Client: The target is 8-oxo-dGTP diphosphatase from Rhizophagus irregularis.

Target sequence: MAYIRGQGFITIEYDCWASMRKHLLLVSTVVINDNLQLLISRRNDDVEALAGHWQFPGGKVEDNEECSAAALRELKEETGIEIFDKLFHWKHFHFNSSTYEGIDIFLVYTTQGSRHMEKEKNSEWIFVPLHELQSYSPLCPSIYTAIDAGLNDCIVTNSCYNVLNSGELVSLGE

Starting minibinder: DDDDIFEVIDILKIQMEQVRSAMKREGADSPQARQYLDDLLESFKSAFKRFPDNPEFTEILRELYEEVKREFL

Predicted starting complex, target first:
């Protein structure tokens, strides 16, 4: 059966490959510091996908793993940042994709610095001001997903920020 | 390998949907739609180089790129 996306046909051979692929869930964590700066890194030029793109910490959810556990695991593995309380689950986005079911985006406030854990995969992690985020180009699709969904408004109007600053996550960072 | 090929194709399709959404929301000539389109085109350049000895993958990429040309360019 032909599978149609957008205005044209995708080839039947690709559709057969796609139907055999298990859908994977992604996670991404927006790490925010005291100065409203966000943690990003550039994927190295020799990686398999999205080479040279700027990214938030994140990755694939493993079998039998909760989304929040995946976000914490990836954050620690990639940046060395450890959160011992809850991440804030901001939004889930479905992708119209044969490989990926979607992405869950989390927010976390921390005063920790990052470490460069995976030098073979990406550049050093840097904190950049929120208003400068789109000057980092090219950006991974997950960052555009967050921007389009109102990431700036979420951070600025601060339902997450009030929770982070009112005690639970901030007390971990003090 | 074949898992990497599927991932590249699906990421390109996600990016194409993001371009469509930005164009619908803000207009085809908006700065944001143009930035998303430019990033998509850069991803295609990278994808064409990634698996040079795979003619089936190259053909899939070509078909997707023709869709990009018809729809966005």
């Amino acid at each position: 059966m032909a599978y149609i996306r957008g205005q044209g046909f995708i080839t039947i051979e690709y559709d057969c490959w796609a139907s055999m692929r298990k859908h994977l869930l992604l996670v991404s964590t927006v790490v925010i510091n005291d100065n409203l700066q966000l943690l990003i890194s550039r994927r190295n030029d020799d990686v398999e996908a999205l080479a040279g793109h700027w990214q938030f910490p994140g990755g694939k959810v493993e079998d039998n793993e909760e989304c929040s556990a995946a976000a914490l695991r990836e954050l620690k593995e990639e940046t060395g940042i450890e959160i011992f309380d809850k991440l804030f689950h901001w939004k889930h986005f479905h992708f119209n994709s044969s490989t990926y079911e979607g992405i869950d985006i989390f927010l976390v406030y921390t005063t920790q610095g990052s470490r460069h854990m995976e030098k073979e995969k990406n550049s050093e992690w840097i904190f950049v001001p929120l208003h400068e985020l789109q000057s980092y180009s090219p950006l991974c699709p997950s960052i555009y997903t967050a921007i389009d969904a109102g990431l700036n408004d979420c951070i600025v109007t601060n339902s997450c920020y009030n929770v982070l600053n009112s005690g639970e996550l901030v007390s971990l960072g003090e | 390998d074949d898992d990497d090929i599927f991932e590249v194709i699906d990421i390109l399709k996600i990016q194409m949907e993001q371009v469509r959404s930005a164009m619908k929301r803000e207009g085809a000539d908006s700065p944001q739609a143009r930035q998303y389109l430019d990033d998509l085109l850069e991803s295609f350049k990278s994808a064409f180089k990634r698996f040079p000895d795979n003619p089936e993958f190259t053909e899939i990429l070509r078909e997707l790129y023709e869709e990009v040309k018809r729809e966005f360019l």

Consultant: Every structure described here, and every gain, loss or lack of change in binding, is a computational estimate rather than a measurement.

Client: What is the net effect on binding when the starting binder takes Y36M and D39E?

Consultant: A predicted net loss. On binder helix 2, Y36 rests against target Y144 and hydrogen-bonds to D148, while binder D39 hydrogen-bonds to target S137, Y144 and the L139 backbone. Methionine lacks the hydroxyl and glutamate may overreach, but the variant has no reliable placement, and neither substitution can be blamed alone.

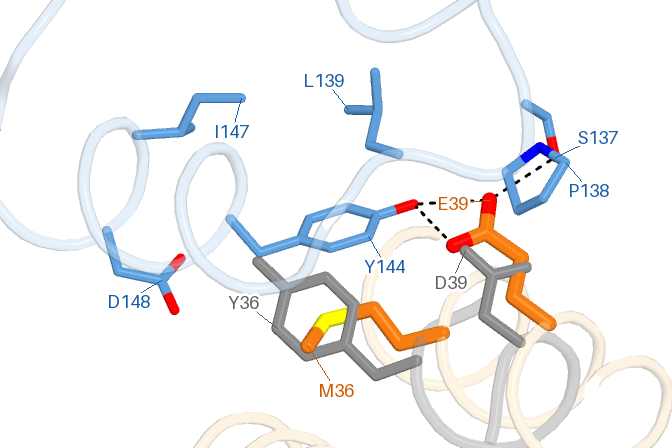
Y36M and D39E near target S137, Y144 and D148, with old side chains gray, new ones orange and target residues blue. In every panel, a dashed line is a polar contact in that particular model; the text counts only contacts that most of the models share.

Client: In which direction does Y36W push binding?

Consultant: Downward, in the prediction. The bound arrangement becomes uncertain. Tryptophan is bulkier than tyrosine and lacks the hydroxyl that reaches target D148, so an aromatic ring alone seems insufficient here.

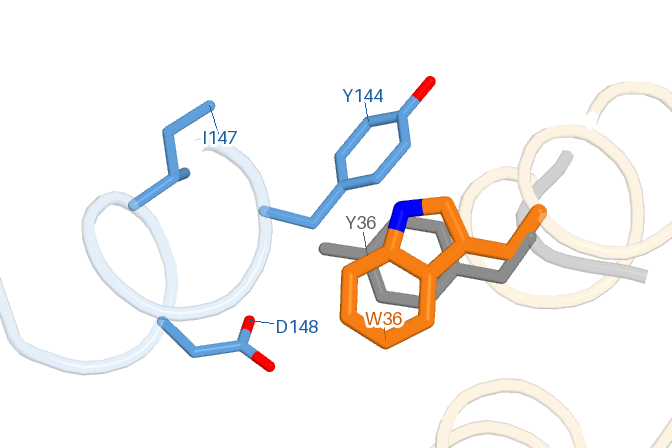
Y36W beside target Y144, I147 and D148.

Client: Do F6W and E56M disrupt association with the target?

Consultant: No, predicted association is essentially unaffected, and the starting design remains the baseline. On binder helix 1, F6 touches target Y14 and W17; tryptophan keeps only W17, which apparently suffices. Binder position 56, on helix 3, makes no lasting contact either way.

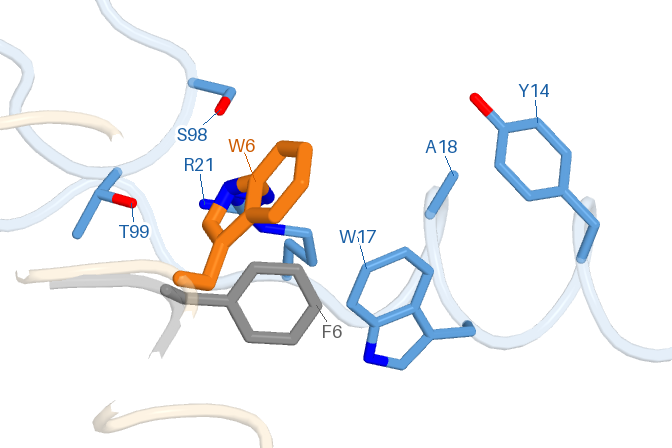
F6W beside target Y14, W17 and R21.

Client: Is binding lost with D3E and D39V?

Consultant: No, it's predicted to be preserved, though neither substitution is kept. Binder position 3 only grazes target R21 in both forms. Valine gives up the hydrogen bonds of binder D39 but still touches target P138. The binder also shifts, adding one kind of contact with target D148 and losing others elsewhere, so the contacts don't readily explain the even result.

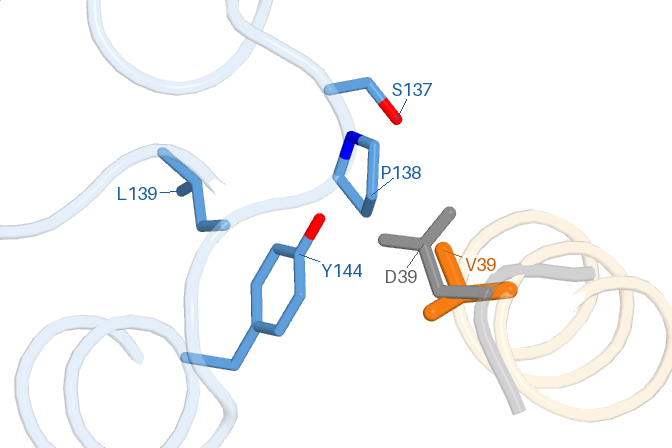
D39V beside target S137, P138, L139 and Y144.

Client: What verdict would you give K13Y with R20V?

Consultant: Unfavourable; predicted binding goes down. Binder K13 lies against target Y14, while binder R20 has no consistent partner on the target. The variant cannot be placed reliably. A rigid ring might crowd target Y14, or valine might weaken helix 1, but this trial cannot separate them.

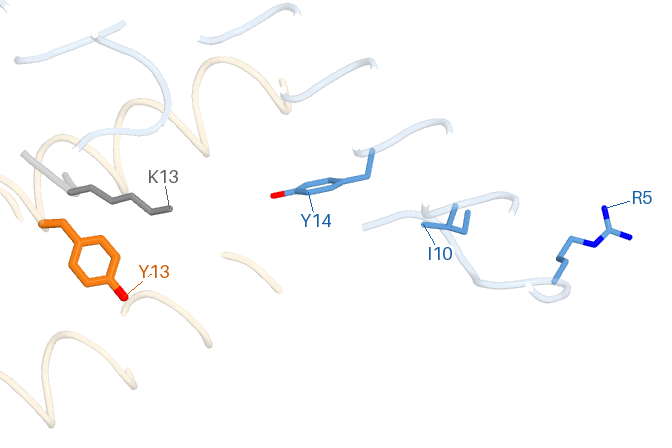
K13Y near target R5, I10 and Y14.

Client: Give a verdict on D39E with S43A: tighter, looser, or the same binding?

Consultant: Looser, as modelled, with no dependable bound structure. Alanine cannot make the hydrogen bond from binder S43 to target H53, and glutamate may be too long for aspartate's place by target S137 and Y144. Both trials containing D39E lose ground, but neither isolates it.

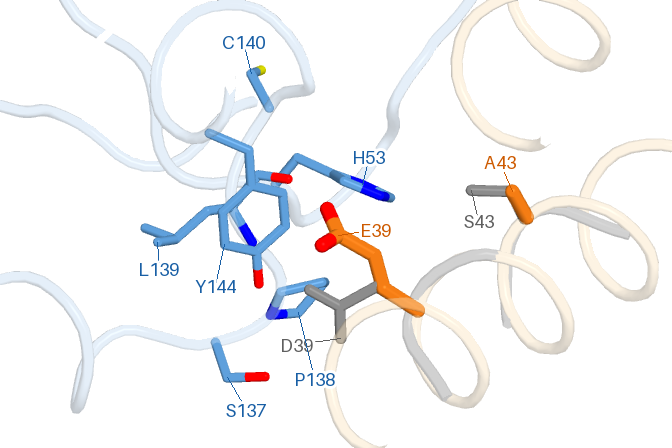
D39E and S43A, laid onto the earlier design's pose, near target H53, S137 and Y144.

Client: What is the net effect of Y36R?

Consultant: A large predicted gain, and this becomes the baseline. Arginine still lies against target Y144, but replaces tyrosine's hydrogen bond to target D148 with a salt bridge. Its long stem and positive tip probably suit this pairing of a ring and an acid, where methionine and tryptophan offer no charge.

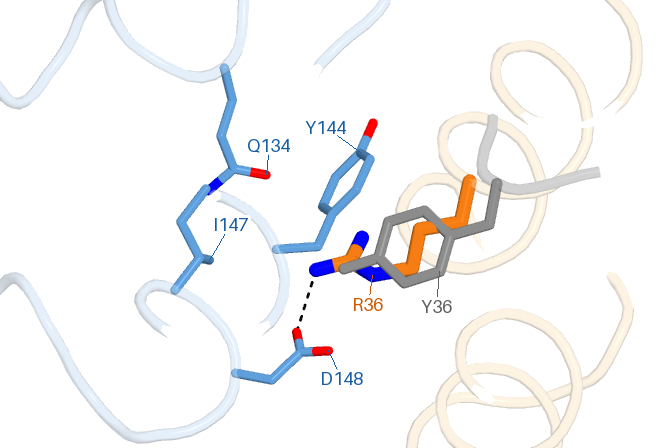
Y36R beside target Y144, I147 and D148.

Client: Which way do Q15M and Q35S push binding?

Consultant: Nowhere; predicted binding stays put, as does the baseline. Methionine keeps the contact of binder Q15 with target P141. Binder Q35 hydrogen-bonds to the target's Q134 backbone and Y144, whereas serine has only a backbone hydrogen bond to Y144. Neither glutamine appears indispensable.

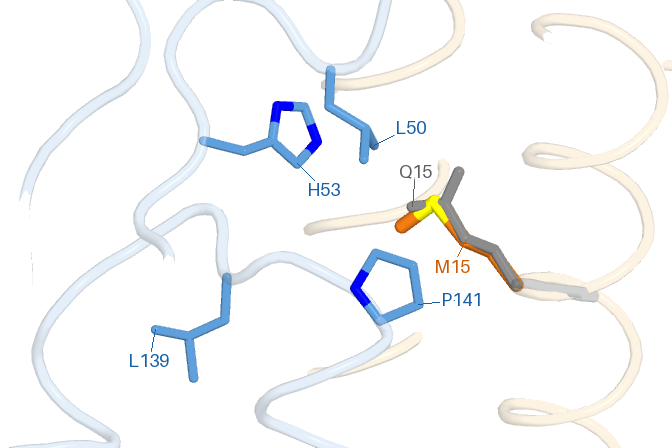
Q15M near target L50, H53 and P141.

Client: Does Q35D disrupt association?

Consultant: Yes, predicted association is severely disrupted, leaving no trustworthy placement. Since serine is tolerated, losing glutamine's bonds to target Q134 and Y144 is unlikely to be the whole cause. More plausibly, a negative charge sits poorly beside the target's backbone carbonyl and aromatic ring.

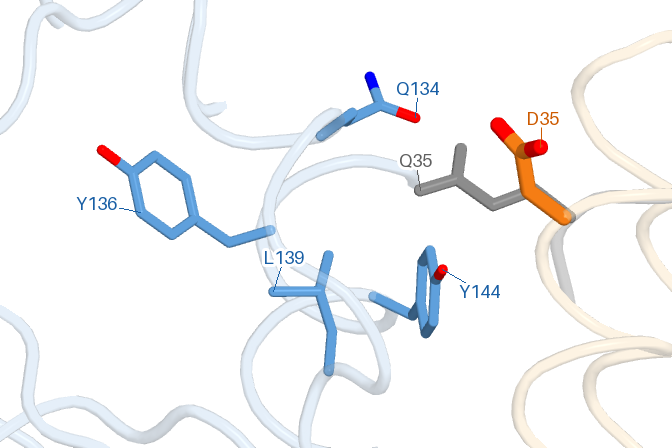
Q35D near target Q134, Y136 and Y144.

Client: Is binding lost with Q15K and F57Y?

Consultant: Yes, computed binding declines sharply. Lysine keeps the contact with target P141 and adds a hydrogen bond to target H53, so the contacts don't explain the drop. Binder position 57 has no steady contact before or after. Partly burying lysine's charge could be costly, or tyrosine could disturb the binder's fold.

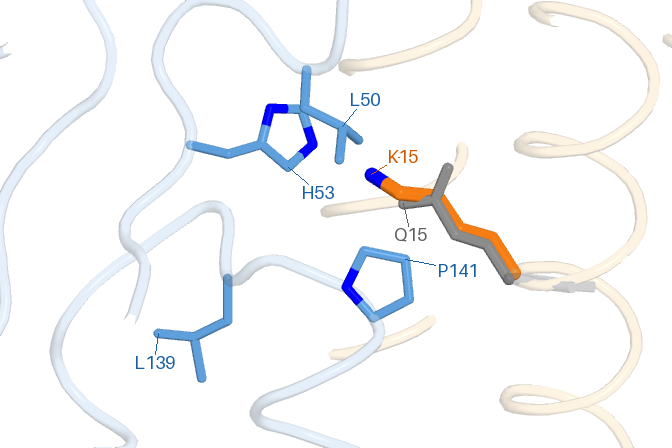
Q15K near target L50, H53 and P141.

Client: What verdict would you give I14L with Q15K?

Consultant: Strongly unfavourable; predicted binding falls far. Binder I14 nestles against target F95 and S97, but leucine touches target P141 instead. Lysine again reaches target H53. Hydrogen bonds appear elsewhere, while salt bridges go, including that from binder E7 to target K60. Q15K now features in two large losses, though leaving target F95 may matter too.

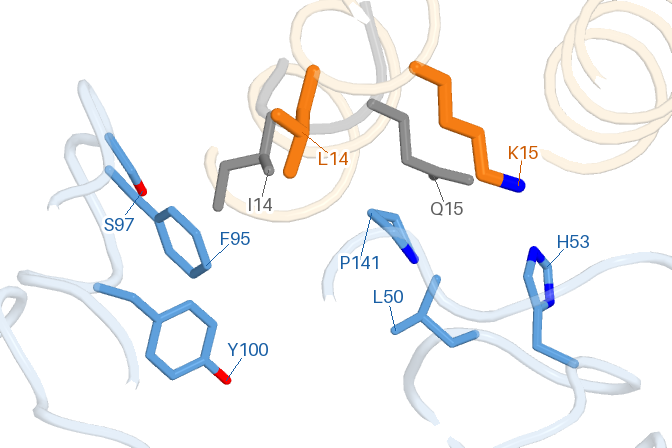
I14L and Q15K near target H53, F95, S97 and P141.

Client: And F6V: tighter, looser, or the same?

Consultant: About the same in the prediction, so it isn't carried forward. Valine keeps phenylalanine's contacts with target Y14 and W17 and adds target R21. Together with the tryptophan variant, this suggests that the patch accepts hydrophobic side chains of quite different sizes.

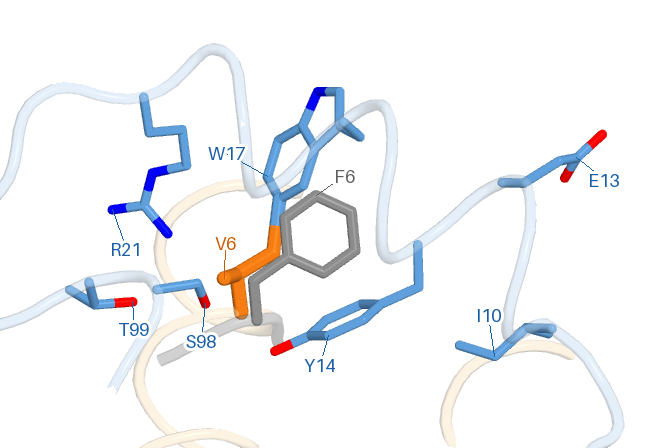
F6V beside target Y14, W17 and R21.

Client: What is the net effect of I14K?

Consultant: A large predicted loss, with no settled binding arrangement. Isoleucine gives target F95 a compact nonpolar partner. Lysine probably brings a charge into that spot with nothing to compensate for the water it must shed.

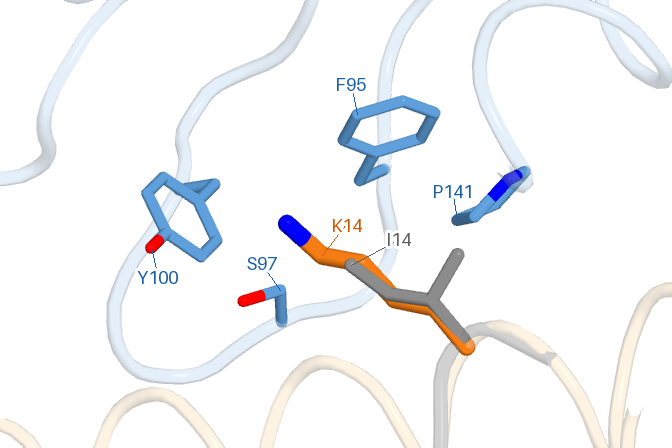
I14K, laid onto the earlier design's pose, near target F95, S97 and Y100.

Client: In which direction do I14L and R36H push binding?

Consultant: Steeply downward, by prediction, and the binder's position becomes uncertain. Histidine is shorter than arginine and mostly neutral, so it probably cannot keep the salt bridge to target D148. Leucine may also fit poorly against target F95; their shares are unknown.

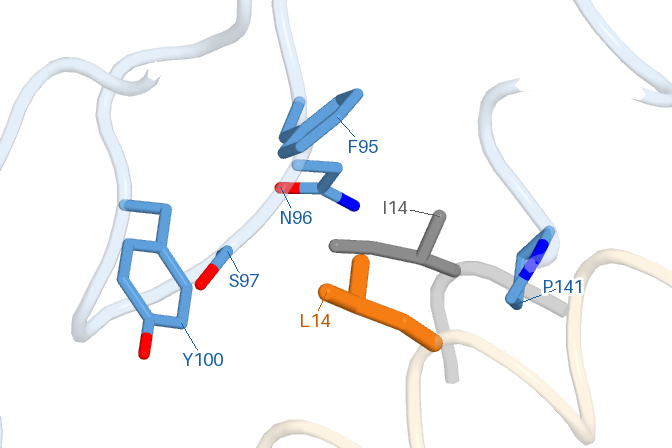
I14L near target F95, S97 and P141.

Client: Do D10G and R36M disrupt association?

Consultant: Yes, modelled association is badly disrupted, and no convincing complex emerges. Binder D10 hydrogen-bonds to target Y14, S97 and T99 and to the backbone of S98 and T99. Glycine removes that side chain and tends to loosen helices, while methionine cannot form a salt bridge with target D148. Either could account for the loss.

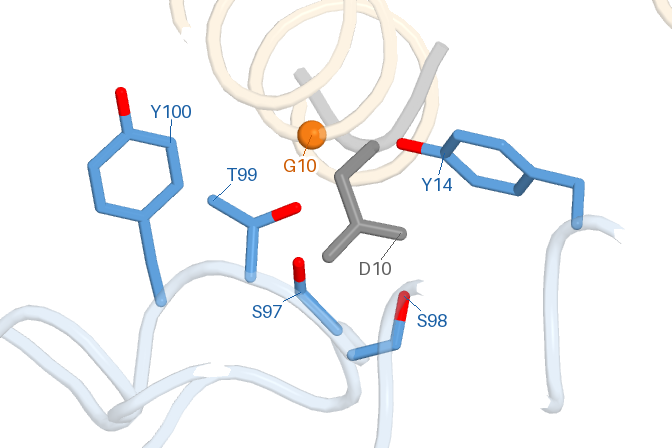
D10G beside target Y14, S97, S98 and T99.

Client: Is binding lost with R50A and F51H?

Consultant: No, a gain is predicted, and both join the baseline. Alanine surrenders the salt bridge from binder R50 to target E48 and hardly reaches that residue. In the adjoining binder loop, where F51 has no steady target contact, histidine now touches target E48 and hydrogen-bonds to it. Elsewhere, binder E7 gains contact with target Y100, while binder F6 and I14 let go of target Y14 and S97, respectively. The handover at E48 may explain the gain, but the credit belongs to the pair.

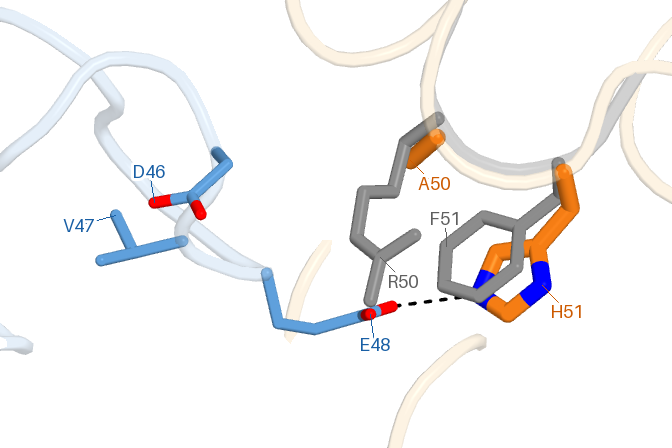
R50A and F51H beside target D46, V47 and E48.

Client: Which design is best overall?

Consultant: The one carrying Y36R, R50A and F51H. It is predicted to bind far better than the start, with a confidently modelled interface.

Final sequence: DDDDIFEVIDILKIQMEQVRSAMKREGADSPQARQRLDDLLESFKSAFKAHPDNPEFTEILRELYEEVKREFL

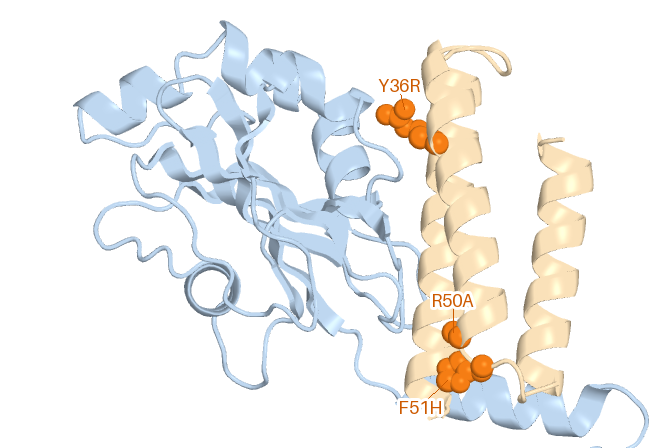
The final complex, with the target pale blue, the binder pale orange and the Y36R, R50A and F51H side chains as orange spheres.

Client: What does this target want from a binder?

Consultant: The predictions most clearly favour a long, positive side chain at binder position 36, lying along target Y144 and pairing with D148. On helix 1, they favour keeping aspartate at 10 for the target's S97 to T99 loop and isoleucine at 14 against target F95. Near target E48, they favour histidine at binder position 51 together with alanine at 50.

The modelled interface also uses salt bridges from binder E7 and R25 to target K60 and D148, and hydrogen bonds from binder Q18, D39 and S43 to target T145, S137 and H53, respectively, though no trial isolates their value. There appears to be room for different hydrophobic residues at binder position 6, methionine at 15, serine at 35 and valine at 39.

The predictions disfavour lysine at binder position 14, aspartate at 35 and tryptophan at 36. Q15K, I14L, D39E, D10G and methionine or histidine at 36 also look risky, with less certainty because each appears only alongside another substitution.